The target is a chemotaxis protein from Nitrospinota bacterium, possibly a single domain of it.

Target sequence: MNRMISPDKLNSPLCSVGLLRGRLSFVMQAIQGRRQDNAAHFRVNPRELDDLLAKAQETFSNLLKASYILQTAMENIRSGEEDAFDIYLEDWAMSQTGEILNSVAGFFRELAAFSCDGLSFSPDLYEDGNQIIRQAMENGELT

Starting binder: MIDYRKIYEEAFEKYLDEYLKRFDKVAKGKGLSEEEIEERKKKITEKERKYGKKITERLLKEL

In silico complex, binder last:
Amino acid sequence: MNRMISPDKLNSPLCSVGLLRGRLSFVMQAIQGRRQDNAAHFRVNPRELDDLLAKAQETFSNLLKASYILQTAMENIRSGEEDAFDIYLEDWAMSQTGEILNSVAGFFRELAAFSCDGLSFSPDLYEDGNQIIRQAMENGELT
Amino acid sequence: MIDYRKIYEEAFEKYLDEYLKRFDKVAKGKGLSEEEIEERKKKITEKERKYGKKITERLLKEL
Repeated sequence: MNRMISPDKLNSPLCSVGLLRGRLSFVMQAIQGRRQDNAAHFRVNPRELDDLLAKAQETFSNLLKASYILQTAMENIRSGEEDAFDIYLEDWAMSQTGEILNSVAGFFRELAAFSCDGLSFSPDLYEDGNQIIRQAMENGELT
Repeated sequence: MIDYRKIYEEAFEKYLDEYLKRFDKVAKGKGLSEEEIEERKKKITEKERKYGKKITERLLKEL
């Protein structure tokens, strides 16, 4: 396989990943805020809420891998150093990024479906994230 | 309290490990000797850690 990835091709997924990092950080803070509020009112946190936070943190960590993957690919292309292995590593980078974005979409579906003891989360926390992912997949050569 | 720096640093090390494993697989498929592979992995590690520190600081500022 002899495909060369243009730097312009990497800008869109890198931007999408950055927006999603911010979104997931905000979601993690919102979940943690609910847990802190329960503690402040002497309520026990449901296991489902603890599990949701853990899943958000795992998803955020995987998204960070995509940030490092994409930024390293951009740096290698911009340096002008050619390496016979770059094509194979670039294909891996795009495939991994696509898989990671799918997992983020999965998490937003879990967030949307979350309901425990009358607690649920506003669509404002996940609808923009879903749109970012959908657009990245439609524009992309991420899969 | 969420310790973002720790999360970022751990994610970088995971990324580097996966990158080196992928390189190893590709390099073996192209017939490089074990000595050539290890020498290149050492150079990759040095370069990536230098870049990784800069990238981590940039990403933390974006939060």

All structures and outcomes here are computed predictions, not measurements.

## Mutant 1: M1Q

M1, in the binder's opening loop, only grazes target Q32. Is M1Q predicted to be a gain-of-affinity substitution?

Prediction: No, affinity is about unchanged, and the starting binder remains the parent sequence. Glutamine brushes Q32 just as lightly, so this position probably contributes little.

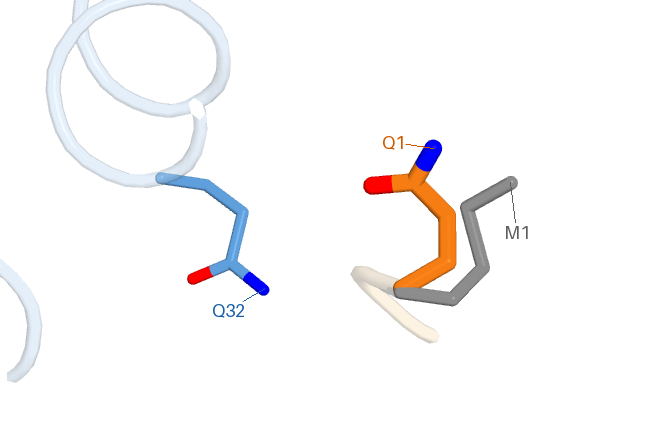
M1Q near target Q32, with the old side chain gray, the new one orange and target residues blue. In every panel, a dashed line is a polar contact in that particular model; the discussion ignores those that don't recur across predictions.

## Mutant 2: A11L

A11, in the binder's first helix, rests against target L64. Can you tell whether A11L damages the modelled interface?

Prediction: Yes, binding likely suffers badly, and the parent stays. No reliable bound arrangement emerges. Alanine probably lets the helix lie close to the target, in a space too tight for leucine.

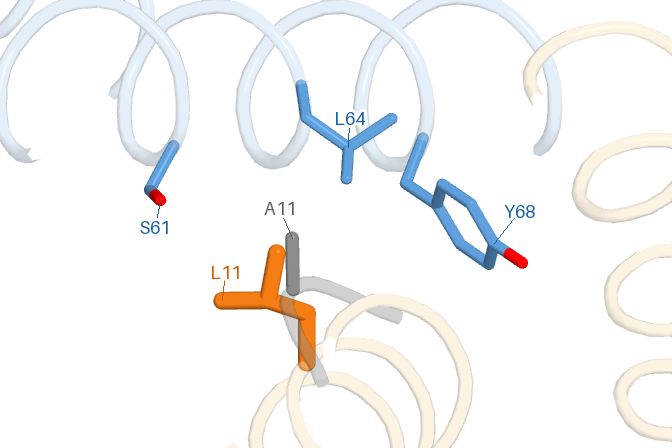
A11L with target S61, L64 and Y68.

## Mutant 3: R22Q

R22, further along the first helix, lies against target W92. Could R22Q boost the predicted affinity?

Prediction: Yes, it likely boosts binding, and this mutant becomes the parent sequence. Glutamine touches target L89 as well as W92, and binder F23 also reaches L89. A shorter, uncharged side chain may suit this hydrophobic patch better than arginine.

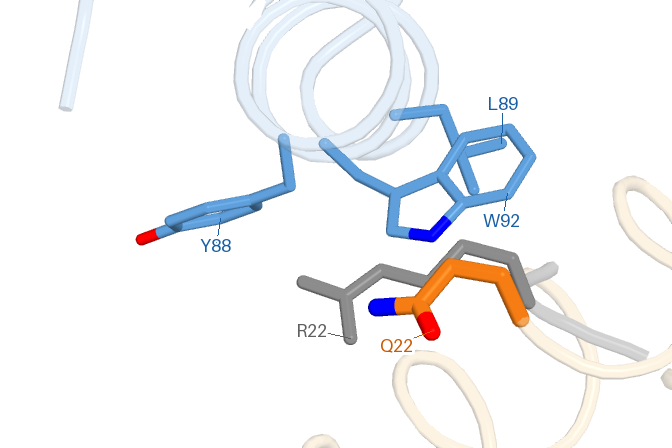
R22Q with target Y88, L89 and W92.

## Mutant 4: Y19F+E48F

Binder Y19, in the first helix, contacts target L89 and W92, while E48, in the second, meets target T72. Y19F+E48F: keep or toss, on predicted binding?

Prediction: Either, as binding is about the same; the parent stays. F19 preserves both contacts, which suggests that the ring does the packing. F48 finds no lasting partner.

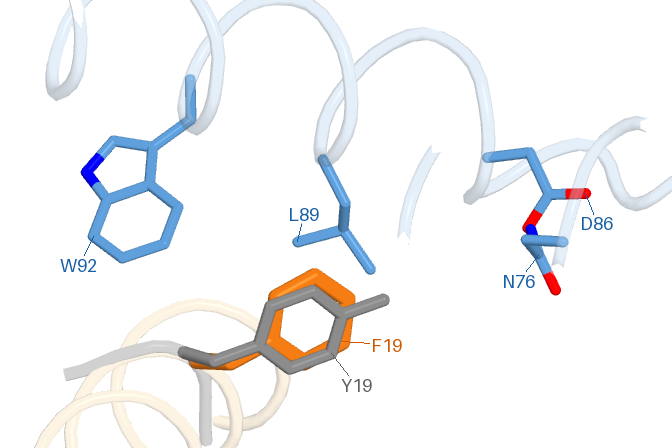
Y19F with target N76, D86, L89 and W92.

## Mutant 5: E48N+Y51F

In the binder's second helix, E48 touches target T72, and Y51 lies across T72 and E75. Is E48N+Y51F expected to be a stronger binder?

Prediction: No, it is weaker, and is set aside. N48 hardly reaches T72, and F51 retains only E75. Poorer coverage of T72 may be the cost, though neither substitution can be blamed alone.

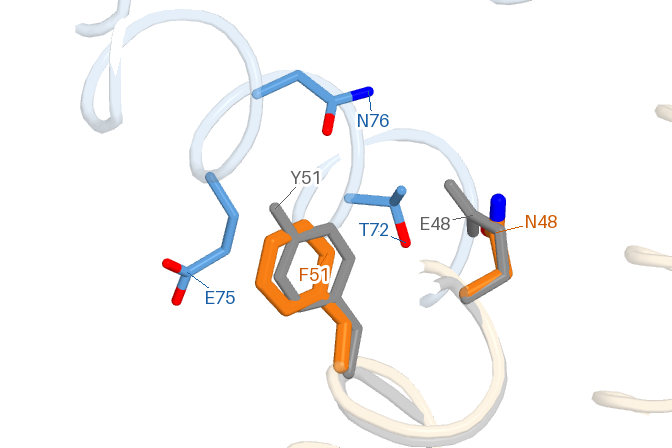
E48N+Y51F with target T72, E75 and N76.

## Mutant 6: I2H+L59E

I2, in the binder's opening loop, contacts target M28 and Q29. L59, in the second helix, leans on target Y68. After I2H+L59E, how well should the binder bind?

Prediction: Probably better than before, so both substitutions join R22Q in the parent sequence. H2 has no consistent contact, but E59 forms a salt bridge with target R21 and hydrogen bonds to S67 and Q71. An acid suits this polar, positively charged spot and may explain the gain, although it is not tested separately.

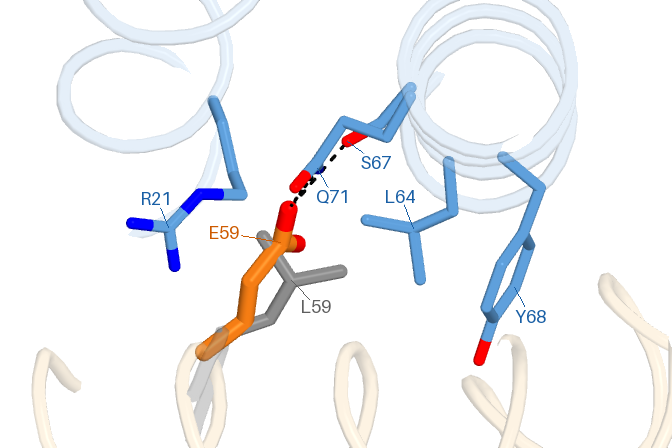
L59E with target R21, L64, S67, Y68 and Q71.

## Mutant 7: Y19H+K30D

In the binder's first helix, Y19 contacts target L89 and W92, and K30 skims target A84 and Y88. Is Y19H+K30D a predicted gain in affinity?

Prediction: No, affinity is essentially unchanged, and the parent stays. H19 keeps W92 but loses L89, and D30 just brushes target F85. A smaller ring seems adequate at 19, and position 30 may be too peripheral for its charge to matter.

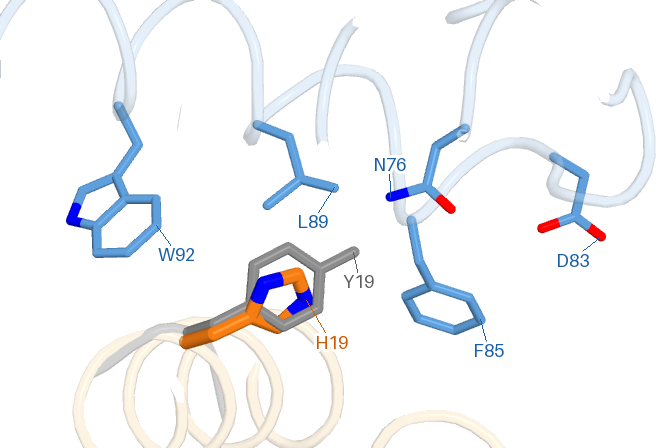
Y19H with target N76, D83, F85, L89 and W92.

## Mutant 8: M1W+E62K

At opposite ends of the binder, M1 touches target Q32 and E62 forms a salt bridge with target R21. Would you expect M1W+E62K to damage the interface?

Prediction: No, binding likely holds, and the parent stays. W1 settles against target M28, while K62 gives up the salt bridge. That bridge may be dispensable with binder E59 also beside R21, or tryptophan may offset its loss.

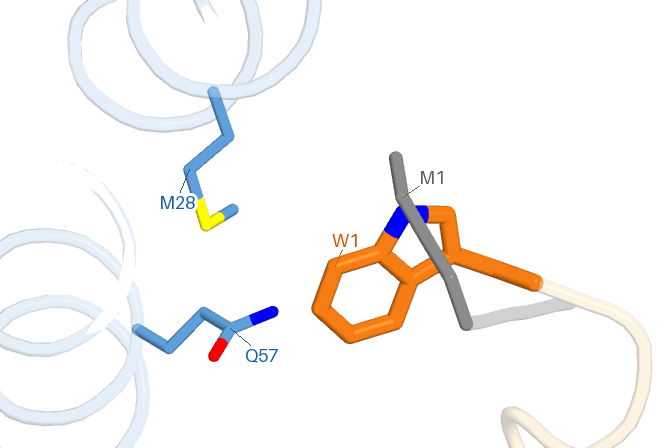
M1W with target M28 and Q57, the old binder overlaid on the new pose.

## Mutant 9: F12V+R40Y

F12, in the binder's first helix, presses on target Y68. R40, in the second, pairs with the charge of target D83. Could F12V+R40Y boost the predicted affinity?

Prediction: No, it likely reduces binding sharply, and the parent stays. The model cannot place this mutant with confidence. Valine removes an aromatic ring and favors helices less, while tyrosine cannot form a salt bridge; either or both could be responsible.

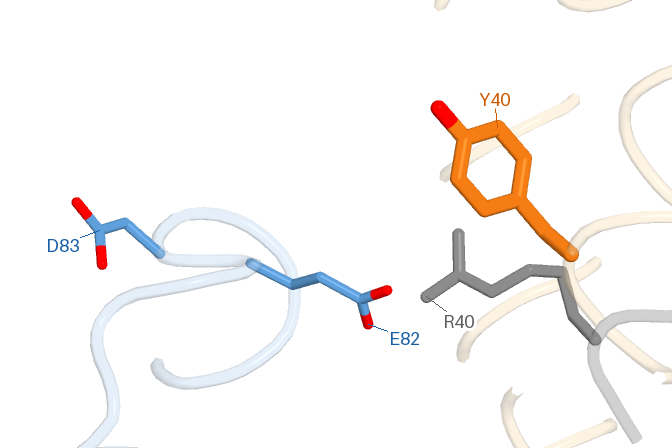
R40Y with target E82 and D83.

## Mutant 10: I55T+E59D

In the binder's second helix, I55 contacts target Y68 and Q71, and E59 links target R21, S67 and Q71. I55T+E59D: keep or toss, on predicted binding?

Prediction: Toss; binding worsens greatly. T55 still touches Y68, and D59 keeps the R21 salt bridge and the bond to S67, but both lose Q71. Shorter reach and less hydrophobic cover for Y68 may combine here, and both new residues are poorer helix formers.

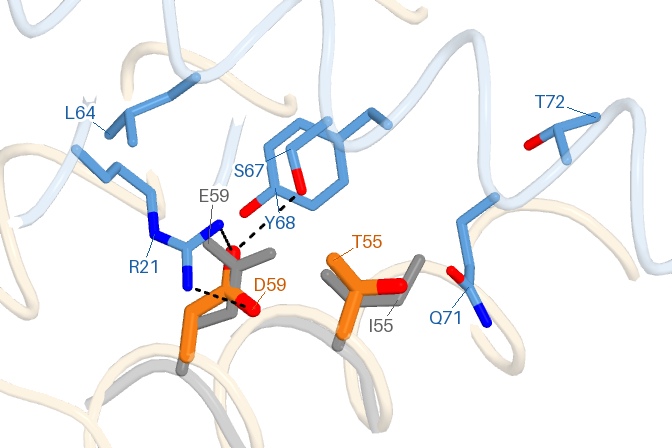
I55T+E59D with target R21, L64, S67, Y68, Q71 and T72.

## Mutant 11: E48Y+E59L

Binder E48 hydrogen bonds to target T72 and N76 in the current parent, and E59 holds its network with R21, S67 and Q71. Is E48Y+E59L expected to bind more strongly?

Prediction: No, it binds about as well, and the parent stays. Y48 lies against T72 and N76 and still bonds to N76. L59 trades the polar network for packing on S67 and Y68. The added packing may compensate, so glutamate is apparently not the only workable choice at 59.

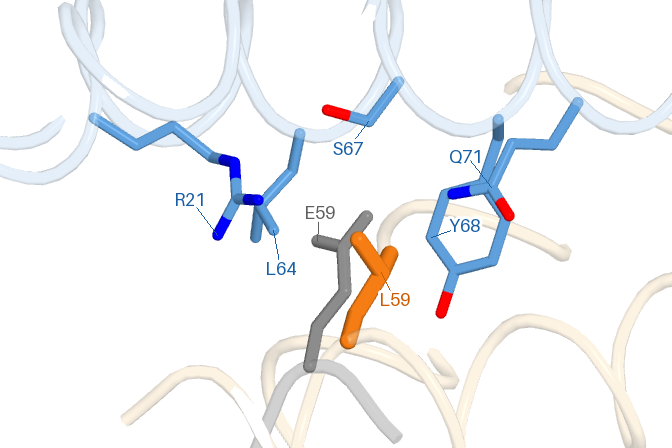
E59L with target R21, L64, S67, Y68 and Q71.

## Mutant 12: Y15W

Y15, midway along the binder's first helix, nestles among target Y68, I69, T72 and W92 and hydrogen bonds to T72. After Y15W, how well should the binder bind?

Prediction: Probably less well than before, so the parent stays. Tryptophan keeps only I69 of those partners and picks up target K65, while binder Y19 loses W92. The double ring seems too bulky to sit where the single ring does.

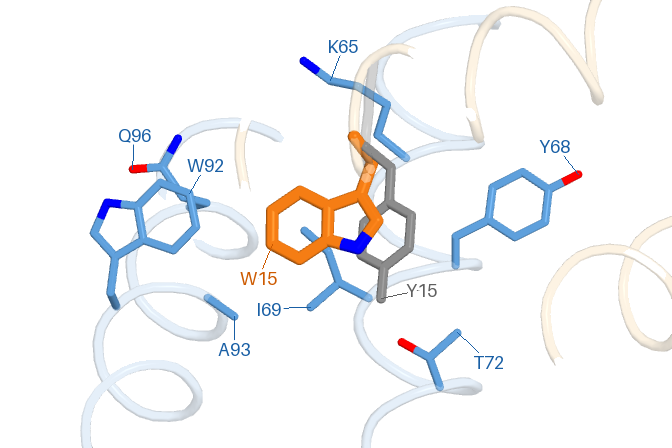
Y15W with target K65, Y68, I69, T72, W92, A93 and Q96.

## Mutant 13: Y15F+Q22L

Binder Y15 contacts target Y68, I69, T72 and W92, with a hydrogen bond to T72. Two turns along, Q22 touches W92. Does Y15F+Q22L bring a predicted gain in affinity?

Prediction: Yes, affinity improves, and both substitutions enter the parent sequence. F15 keeps all the packing without the hydrogen bond, L22 spans target F85 and W92, and binder Y19 gains a hydrogen bond to target N76. Nonpolar side chains plausibly match this aromatic surface better, though the credit cannot be divided between them.

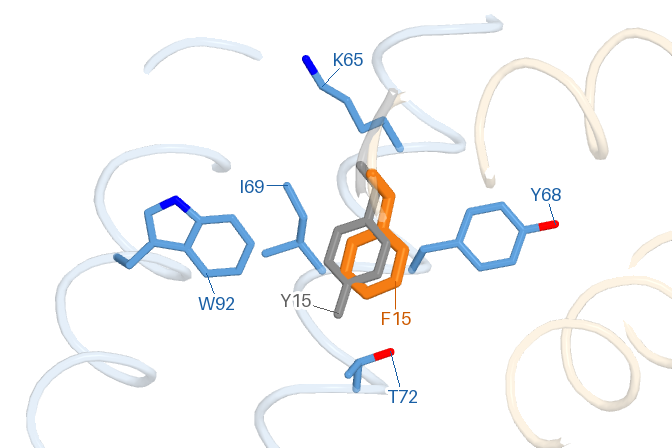
Y15F with target K65, Y68, I69, T72 and W92.

## Mutant 14: Y4E+F12S

In the binder's first helix, Y4 hydrogen bonds to target S25 and rests on F60, while F12 meets target Y68. Can you tell whether Y4E+F12S damages the modelled interface?

Prediction: Yes, binding likely suffers severely, and the parent stays. The binder shifts: E4 lands on target L64, and binder I7 leaves F60 for L64 and K65. S12 hydrogen bonds to Y68, but that is apparently a poor exchange for two aromatic rings that may hold the helix in position.

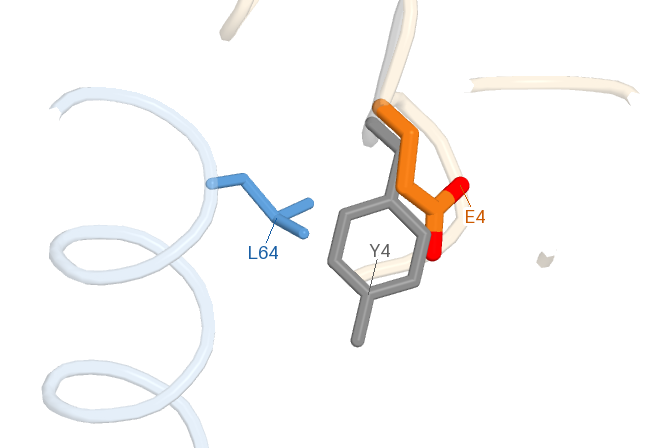
Y4E with target L64, the old binder overlaid on the new pose.

## Mutant 15: E48S

E48, in the binder's second helix, touches target T72 and hydrogen bonds to N76. Could E48S boost the predicted affinity?

Prediction: No, binding likely stays level, and the parent is retained. Serine makes no persistent contact with the target. Since this substitution comes alone, it suggests that the contacts of E48 add little.

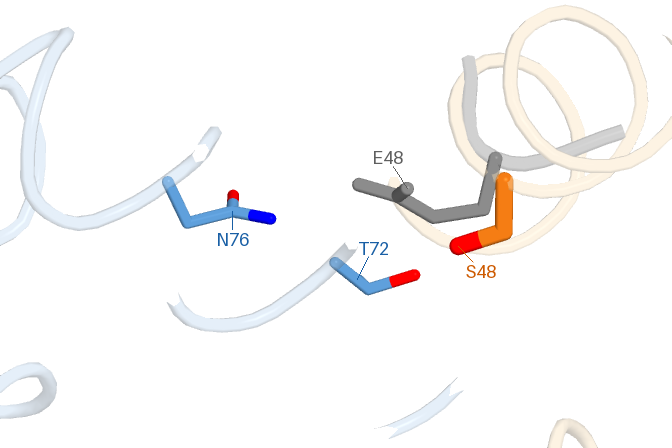
E48S with target T72 and N76.

## Mutant 16: M1F+E59R

Binder M1 lightly brushes target Q29 and Q32. E59 has its salt bridge to target R21 and hydrogen bonds to S67 and Q71. M1F+E59R: keep or toss, on predicted binding?

Prediction: Toss; binding worsens greatly. F1 finds no regular partner. R59 still bonds to S67 and Q71 but brings a positive charge beside R21, and the binder shifts. Given the earlier tolerance at position 1, repulsion and crowding at 59 are the likelier causes.

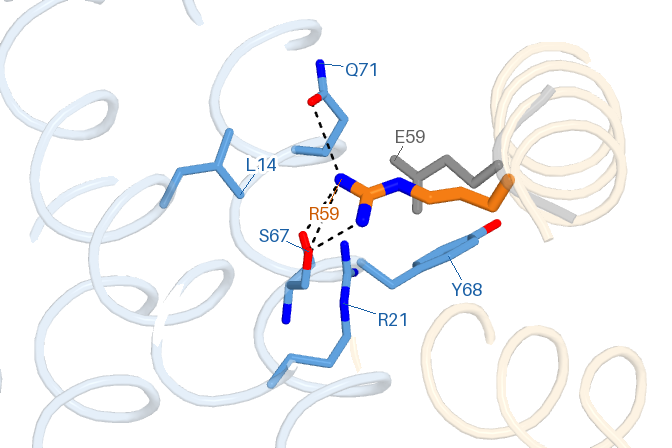
E59R with target L14, R21, S67, Y68 and Q71, the old binder overlaid on the new pose.

## Mutant 17: Y8F+E48F

Y8, in the binder's first helix, contacts target L64 and Y68, with a backbone hydrogen bond involving Y68. Binder E48 meets target T72 and N76. Is Y8F+E48F expected to be a stronger binder?

Prediction: No, it is weaker, and the parent stays. F8 keeps its packing but not the hydrogen bond, F48 touches T72 and L89, and binder Y4 and I7 lose target F60. Earlier tolerance of E48F casts suspicion on Y8F, though the contacts do not clearly show why the hydroxyl would matter.

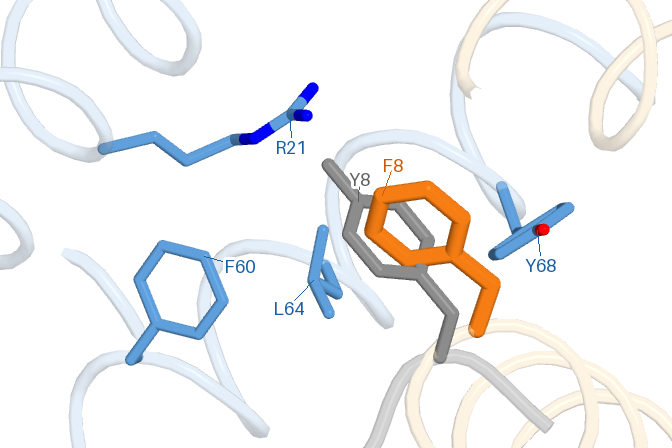
Y8F with target R21, F60, L64 and Y68.

## Mutant 18: T56W

T56, in the binder's second helix, hydrogen bonds to target Y68. After T56W, how well should the binder bind?

Prediction: Probably far less well than before, so the parent stays. Tryptophan loses the hydrogen bond and scarcely meets Y68, and binder Y51 loses target T72. A small polar side chain seems to fit here, whereas a large ring may disturb the helix's seating.

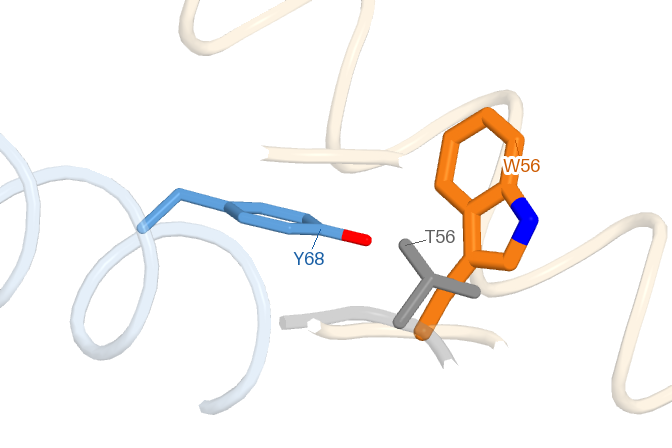
T56W with target Y68.

## Mutant 19: F15L+E62K

Binder F15 sits among target Y68, I69, T72 and W92, and E62 pairs with target R21. Is F15L+E62K a predicted gain in affinity?

Prediction: No, it greatly reduces affinity, and the parent stays. No dependable bound arrangement is found. E62K was tolerated alongside M1W, so F15L is the likelier cause: leucine may not fill the site as a flat ring does.

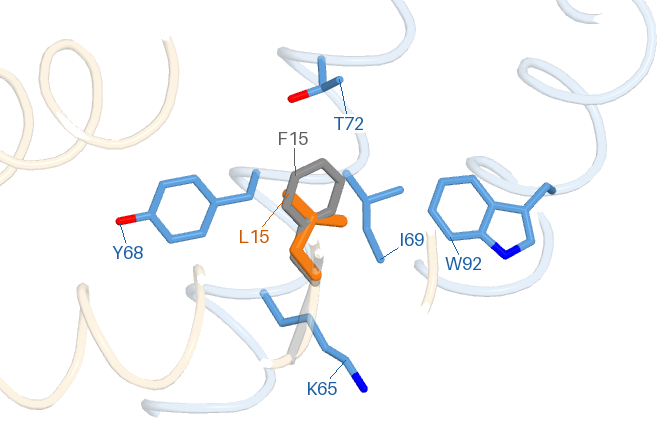
F15L with target K65, Y68, I69, T72 and W92, the mutant overlaid on the earlier design's pose.

## What this target wants

The best design is mutant 13, which carries I2H+Y15F+R22L+L59E relative to the start. It is predicted to bind far better than the starting binder, with a confidently modelled interface.

Final binder: MHDYRKIYEEAFEKFLDEYLKLFDKVAKGKGLSEEEIEERKKKITEKERKYGKKITERELKEL

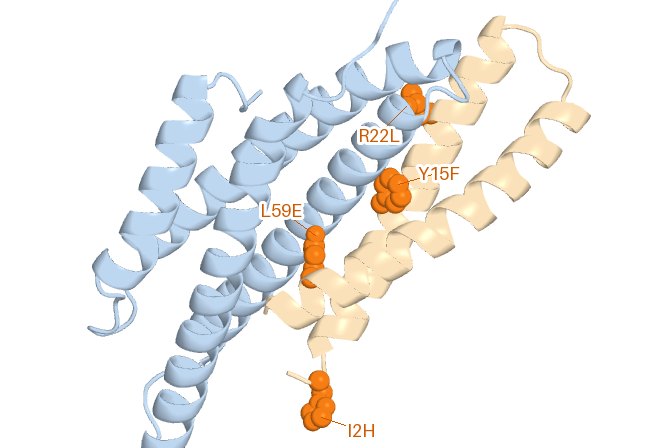
The final complex, with the target pale blue, the binder pale orange and side chains that differ from the start as orange spheres.

The predictions favor a largely hydrophobic first helix laid along target F60, L64, Y68, I69, F85, L89 and W92. On the binder, that means keeping Y4, Y8 and F12, a small residue at 11, and a single aromatic ring at 15 and at 19. Position 22 does best uncharged, with leucine in the best design.

On the second helix, they favor Y51 over target T72 and E75, hydrophobic I55 and small, polar T56 against target Y68, and glutamate at 59 to reach target R21, S67 and Q71. Leucine at 59 also works when paired with Y48. Binder positions 1, 30, 48 and 62 appear more forgiving.

The predictions argue against extra bulk at binder positions 11, 15 and 56. On the evidence of paired substitutions, they also disfavor removing the rings at 4, 12 and 15, shortening 55 and 59 together, and placing a positive charge at 59 beside target R21.